# Substitutions in a nanobody against a bacterial SCP2 domain-containing protein

Target, a bacterial SCP2 domain-containing protein: MKLSFLLFVLFLKLSRAARTHTAFKNYIGTVQLRILIKTADNRWGRVFIFDQGRVLSKSGADHPFDAALVWSDPNTAFKVMLAGTDEATFAAAAGGKVKVEGMAYYIQWFNDAVKLIM

Starting nanobody, numbered sequentially along its chain: EVQLVESGGGLVQPGGSLRLSCAASGRNGIVFTMGWFRQAPGKGRELVASIQGFSGYTYYPDSVEGRFTISRDNAKRMVYLQMNSLRAEDTAVYYCAAIAIDPDQGLYVYWGQGTQVTVSS

Predicted starting complex, target first:
Amino acid sequence: MKLSFLLFVLFLKLSRAARTHTAFKNYIGTVQLRILIKTADNRWGRVFIFDQGRVLSKSGADHPFDAALVWSDPNTAFKVMLAGTDEATFAAAAGGKVKVEGMAYYIQWFNDAVKLIM
Amino acid sequence: EVQLVESGGGLVQPGGSLRLSCAASGRNGIVFTMGWFRQAPGKGRELVASIQGFSGYTYYPDSVEGRFTISRDNAKRMVYLQMNSLRAEDTAVYYCAAIAIDPDQGLYVYWGQGTQVTVSS
């Protein structure tokens, strides 16, 4: 579906940046983190795995994580992530459409990592 | 819970400047993004500036680009909006807003009470 494709494209961009983008490489350093993006019904998701300079991932919502960003539904997740604007993010948060599980500061870390490559 | 308090609003002539301040307090959560919204009578609320919590990345819509500047003081937990070259259409109530996590790990928008900015000759 649309969200799964967007998450896969995001993975490809992050993985490429880990090899070729100097600022991104410096930002992620040698961290070891698992960031899960999923929908609340657990039907859709992808875990992004940062492992000492590498970025890996697995499709699906049923994976161990250090932090998870949980969207109310896949259409909202797709629209907000595709738009990439703070206005869309504020609107989703105001509507209660997104939650965090686990260590919340790692979600902010991940968001800033993504912003570096967009 | 996050509490936001704005200050710095007032009456100003066209072409003038104002600096709005927003103090954040009462936190035990993470503030992801801070921003300034405005709402004129009879209109919807619109974002006029935002700043990311870690990176400091800023955003402005075309209507204020080049005239408004958002900034933050990490030590004081303050966010500012410098508004230059003010126009009558900038007249609105300005709200400080923050995306932050609450105790049940929801991402919520917290709002200040608002400060009036009036641009009139």

Every structure and binding effect described here is a computational prediction, not a measurement.

## A97T

If the A97T mutant were built, would it beat the starting design at binding the target?

Result: Probably not; it is predicted to fall short. Ala97 in CDR3 rests against target Phe90, and with threonine the complex cannot be modelled reliably. A branched side chain may not fit beside that ring.

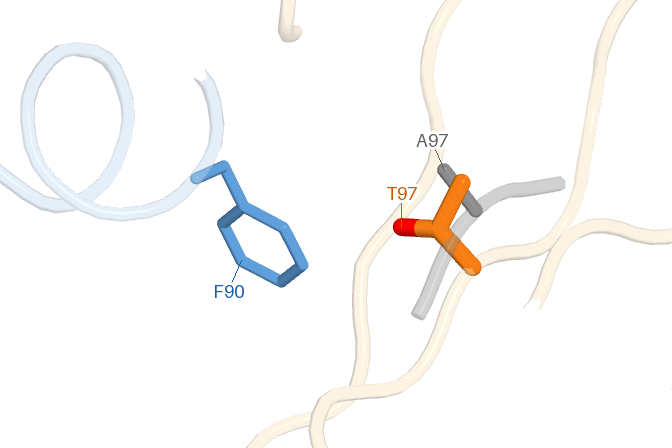
A97T beside target Phe90, with the old side chain gray, the new one orange and target residues blue. The close-ups each come from a single predicted structure, whose polar contacts are dashed; only those that persist from model to model count as bonds in the text.

## V109L

What does V109L do to binding?

Result: It severely impairs predicted binding. Val109 in CDR3 sits against the target's helical Phe90, Ala93 and Ala94. The leucine mutant finds no dependable placement, suggesting that this surface needs valine's compact shape.

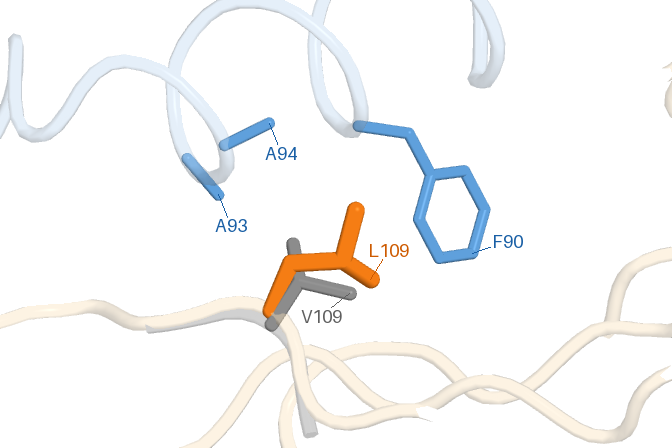
V109L with target Phe90, Ala93 and Ala94.

## L107V

Is the effect of L107V on affinity enhancing, neutral or detrimental?

Result: Enhancing, as modelled, and this mutant becomes the incumbent. In CDR3, Leu107 touches target strand residues Val98 and Val100, whereas valine touches Val98 and Lys99. The shorter side chain may let the nanobody settle differently: its Val31 backbone and Tyr59 gain hydrogen bonds to target Gln108 and Glu87, respectively, and its Tyr57 meets target Lys115.

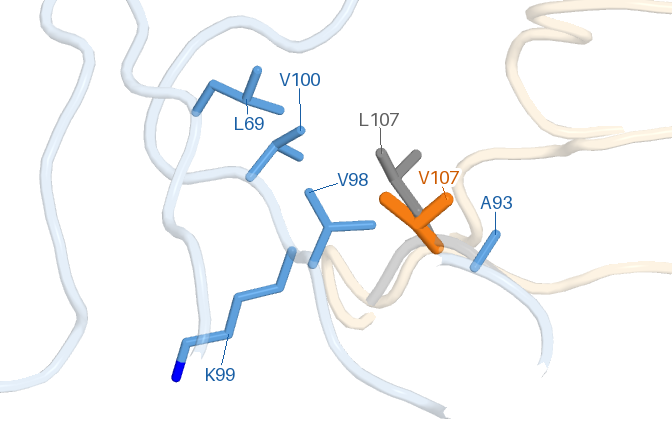
L107V with target Leu69, Ala93, Val98, Lys99 and Val100.

## V109N

Does V109N make the nanobody stickier to the target?

Result: No, it is predicted to be much less sticky. No trustworthy complex emerges. Polar asparagine probably makes a poor substitute for valine against the nonpolar patch of target Phe90, Ala93 and Ala94.

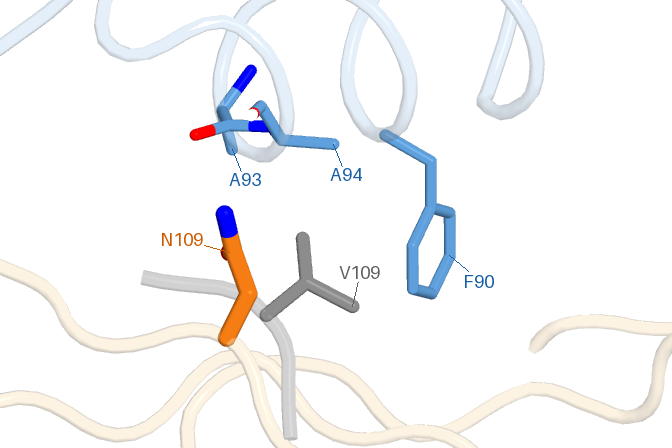
V109N laid onto the earlier design's pose, with target Phe90, Ala93 and Ala94.

## I99W and Q105Y

Are I99W and Q105Y together likely to strengthen binding?

Result: No, they are expected to weaken it greatly. In the incumbent's CDR3, Ile99 contacts target Thr89 and Phe90, while Gln105 hydrogen-bonds to the backbone of target Val100 and Gly102. The mutant cannot be placed with confidence. Either aromatic side chain could crowd the interface, and their effects cannot be separated.

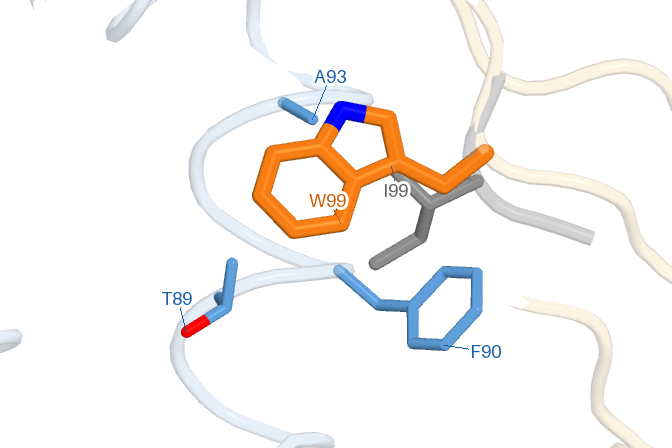
I99W with target Thr89, Phe90 and Ala93.

## G53F

How does G53F affect affinity for the target?

Result: Computed affinity decreases. Gly53 in CDR2 only grazes target Gln108, and phenylalanine finds no lasting partner. Binder Val107 gains contact with target Val100, but the hydrogen bonds from binder Val31 and Tyr59 disappear, so the ring may disturb neighbouring loops.

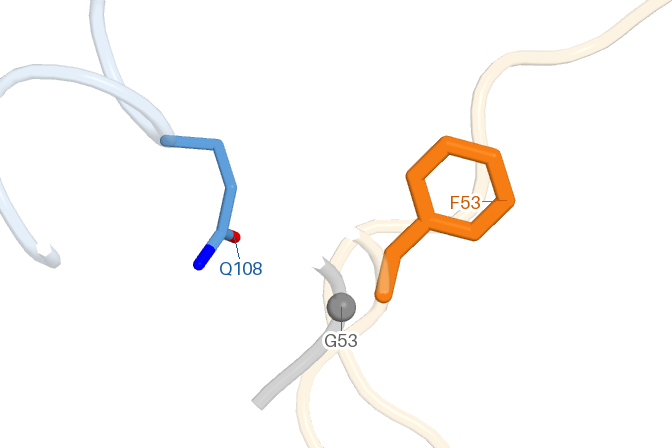
G53F with target Gln108.

## Y57F

If the Y57F mutant were built, would it outbind the incumbent?

Result: Most likely yes, by prediction, and it is carried forward. Tyr57 in CDR2 leans on target Lys115; phenylalanine also reaches Leu116. Removing the hydroxyl plausibly suits this nonpolar neighbour, although binder Val31 loses its hydrogen bond to target Gln108.

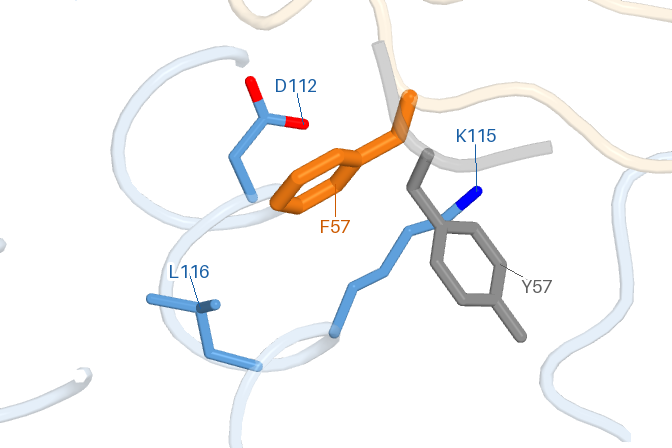
Y57F with target Asp112, Lys115 and Leu116.

## Q105G

What does Q105G do to binding?

Result: It enhances modelled binding and is kept. Glycine gives up glutamine's packing against target Val100 and its hydrogen bond to Gly102, but retains the backbone-to-backbone bond with Val100. Binder Phe32 also gains contact with target Asn111. Glycine's flexibility may let CDR3 pair with the strand under less strain.

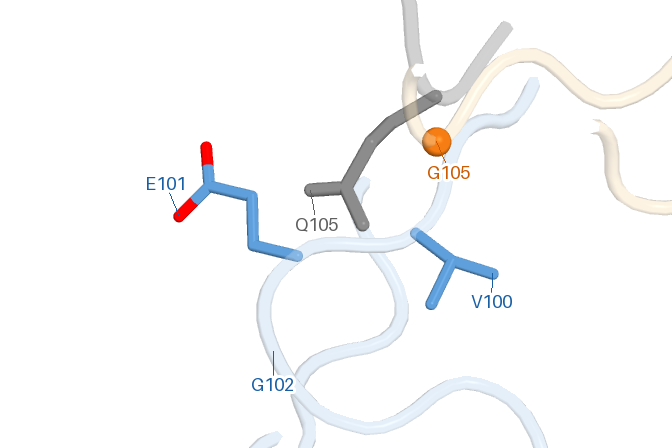
Q105G with target Val100, Glu101 and Gly102.

## V107I

Should V107I be classed as enhancing, neutral or detrimental to affinity?

Result: Strongly detrimental, in the prediction. Isoleucine keeps valine's contacts with target Val98 and Lys99 and adds Val100. Leucine also reaches Val100 and trails valine, so extra bulk seems unwelcome, though the contacts do not explain so large a drop.

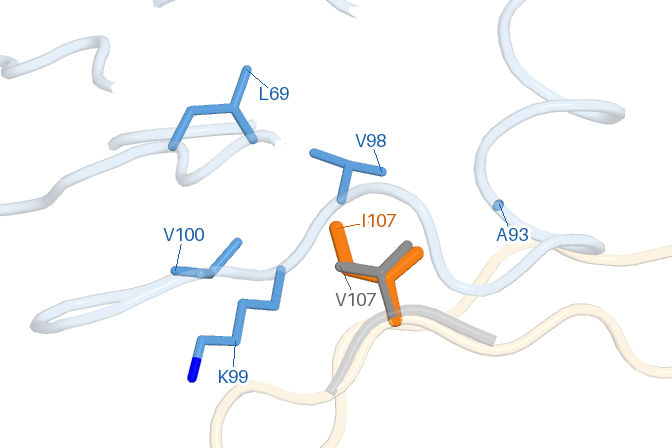
V107I with target Leu69, Ala93, Val98, Lys99 and Val100.

## T33Y

Does T33Y make the nanobody stickier?

Result: No, it is computed to be less sticky. Thr33 in CDR1 touches target Phe90; tyrosine adds Asp86, Thr89 and a hydrogen bond to Asn111. However, binder Gln52 loses its hydrogen bond to target Asp86, and binder Phe32 and Ala97 part from target Asn111 and Phe90, respectively. The large ring apparently displaces interactions worth more than its own.

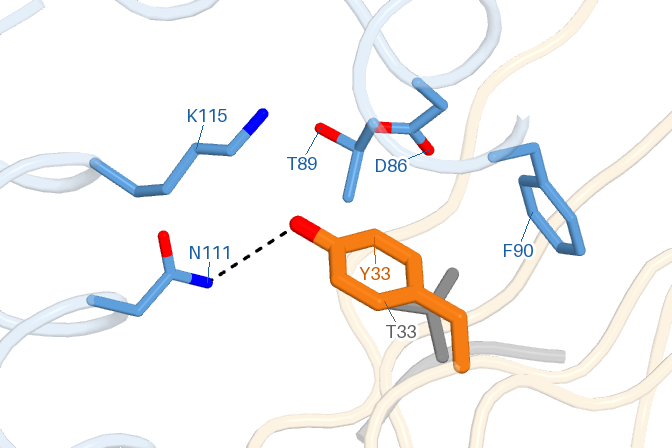
T33Y with target Asp86, Thr89, Phe90, Asn111 and Lys115.

## F32Q and I99V

Is combining F32Q with I99V likely to strengthen binding?

Result: No, the pair is predicted to weaken it. In CDR1, Phe32 lies against target Ile107, Gln108 and Asn111; glutamine loses Ile107 but hydrogen-bonds to Asn111. In CDR3, Val99 keeps target Phe90 and Ala93 but loses Thr89. Either loss of packing could be responsible.

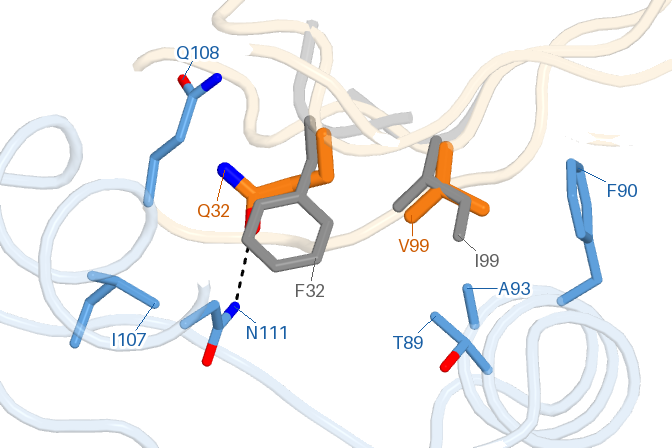
F32Q and I99V with target Thr89, Phe90, Ala93, Ile107, Gln108 and Asn111.

## I101V

What effect does I101V have on affinity?

Result: None is discernible in the prediction, so the incumbent stays. At this CDR3 position, both side chains touch target Val100 and Ala104, suggesting that isoleucine's extra carbon contributes little.

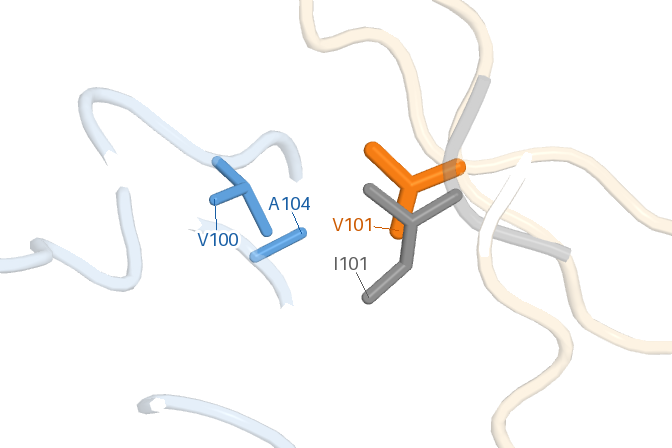
I101V with target Val100 and Ala104.

## F32S

Assuming the F32S mutant were made, would it bind better than the incumbent?

Result: Probably not; they are predicted to be about even, and binder Phe32 stays. Serine trades the ring's packing against target Ile107, Gln108 and Asn111 for a hydrogen bond to Gln108. That bond may compensate on this partly polar surface.

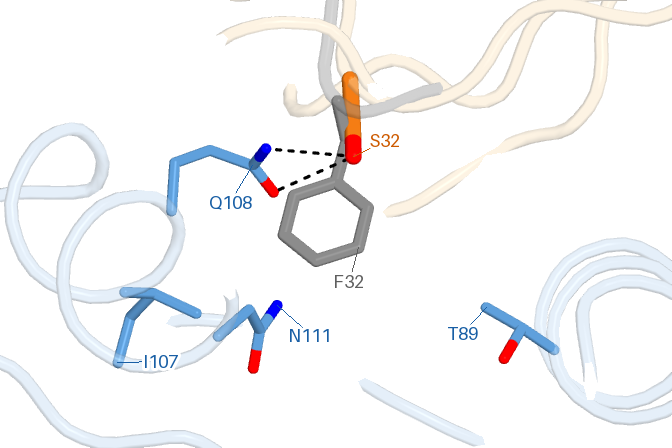
F32S with target Thr89, Ile107, Gln108 and Asn111.

## I99V

What does I99V alone do to binding?

Result: It impairs computed binding. The shorter side chain again misses target Thr89, and framework Leu47 loses touch with target Phe90. Isoleucine's reach appears to matter, which could account for the earlier decline alongside F32Q.

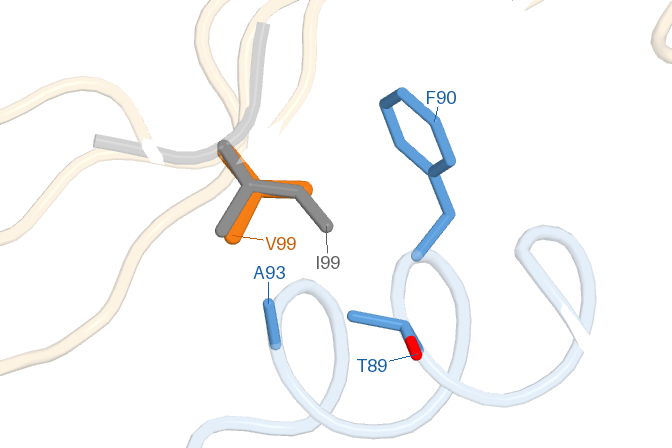
I99V with target Thr89, Phe90 and Ala93.

## V31Y

Is V31Y enhancing, neutral or detrimental to affinity?

Result: Detrimental, as modelled. Valine and tyrosine alike only brush target Gln108 from CDR1. Binder Leu47 loses contact with target Phe90, but the local contacts offer no clear explanation.

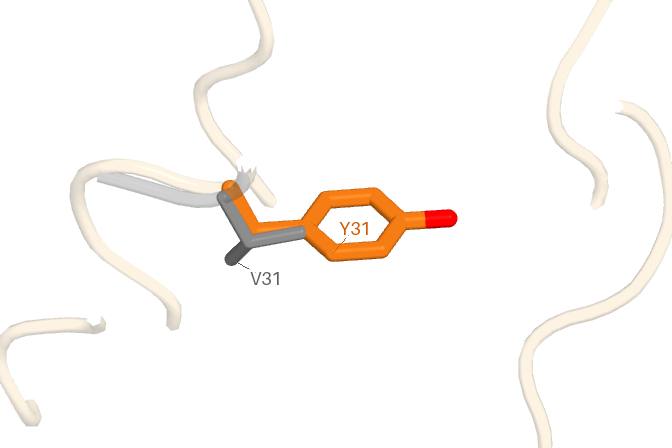
V31Y, with no target residue near enough to draw.

## A97M

Does A97M make the nanobody stick more tightly?

Result: No, it is expected to be far less sticky. As with threonine, replacing the alanine beside target Phe90 leaves no reliable model of the complex. Both mutants point to a space with room for little more than a methyl group.

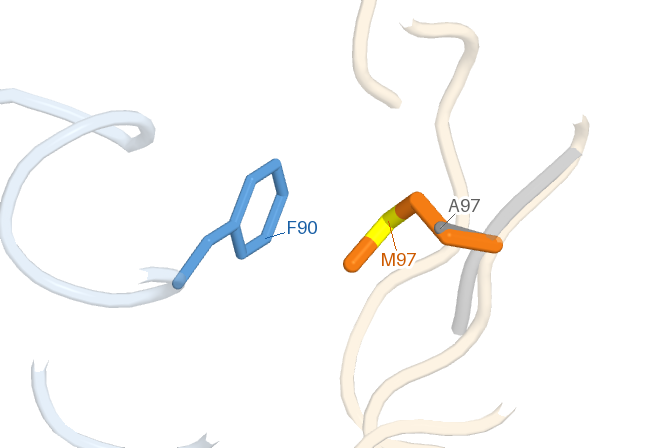
A97M with target Phe90.

## F54R and I99S

Are F54R and I99S together likely to strengthen binding?

Result: Yes, stronger binding is predicted, and both enter the incumbent. Phe54 in CDR2 touches target Tyr105 and Gln108. Arginine keeps these contacts and adds packing against target Trp109, hydrogen bonds to Tyr27 and Tyr105, and a salt bridge with Asp112. Binder Ser99 retains target Phe90 but loses Thr89 and Ala93. The contacts suggest arginine helps, but this mutant alone cannot apportion credit.

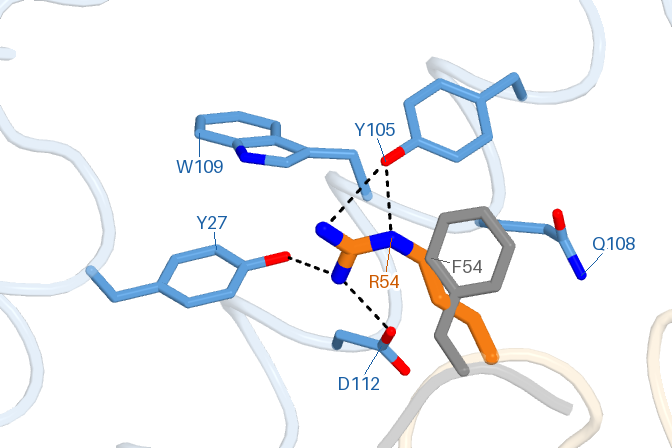
F54R with target Tyr27, Tyr105, Gln108, Trp109 and Asp112.

## S99I

How does S99I affect affinity?

Result: Predicted affinity increases, and the substitution is kept. Restored isoleucine again spans target Thr89, Phe90 and Ala93, and binder Gln52 regains a hydrogen bond to target Asn111. The design now differs from the Q105G incumbent only by F54R, so arginine earns the credit for the previous gain, which comes despite serine.

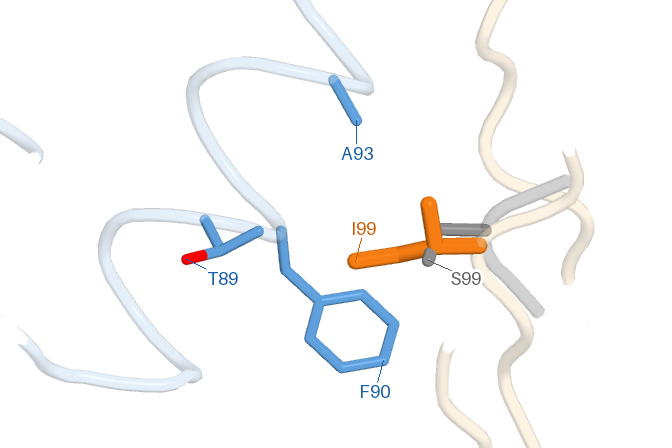
S99I with target Thr89, Phe90 and Ala93.

## The final design

The best design carries F54R, Y57F, Q105G and L107V. It is predicted to bind far better than the start, with a confidently modelled interface.

Final sequence: EVQLVESGGGLVQPGGSLRLSCAASGRNGIVFTMGWFRQAPGKGRELVASIQGRSGFTYYPDSVEGRFTISRDNAKRMVYLQMNSLRAEDTAVYYCAAIAIDPDGGVYVYWGQGTQVTVSS

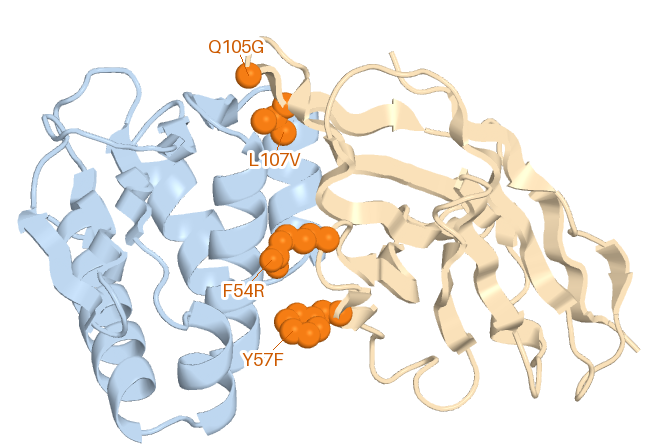
The whole final complex, with the target pale blue, the binder pale orange and side chains that differ from the start as orange spheres.

## What this target wants from a binder

The predictions favor a close fit around target Phe90, supplied by binder Thr33, Phe37, Ala97, Ile99 and Val109. They prefer tiny alanine at 97, isoleucine's nonpolar reach at 99 and compact valine at 109. Along the target's strand, they favor binder Val107 and Gly105, the latter bonding through its backbone.

At the target helix bearing Asp112, the predictions favor long, positively charged Arg54 and nonpolar, aromatic Phe57 in the binder. Binder Ser50 and Gln52 hydrogen-bond to target Asp86, and binder Ser55 to target Asp112. Binder positions 32 and 101 are more forgiving, accepting serine and valine, respectively.

The predictions disfavor enlarging binder positions 97, 107 or 109, putting polar asparagine at 109, shortening 99, or adding aromatic rings at 31, 33 or 53, even where the larger side chain makes new contacts.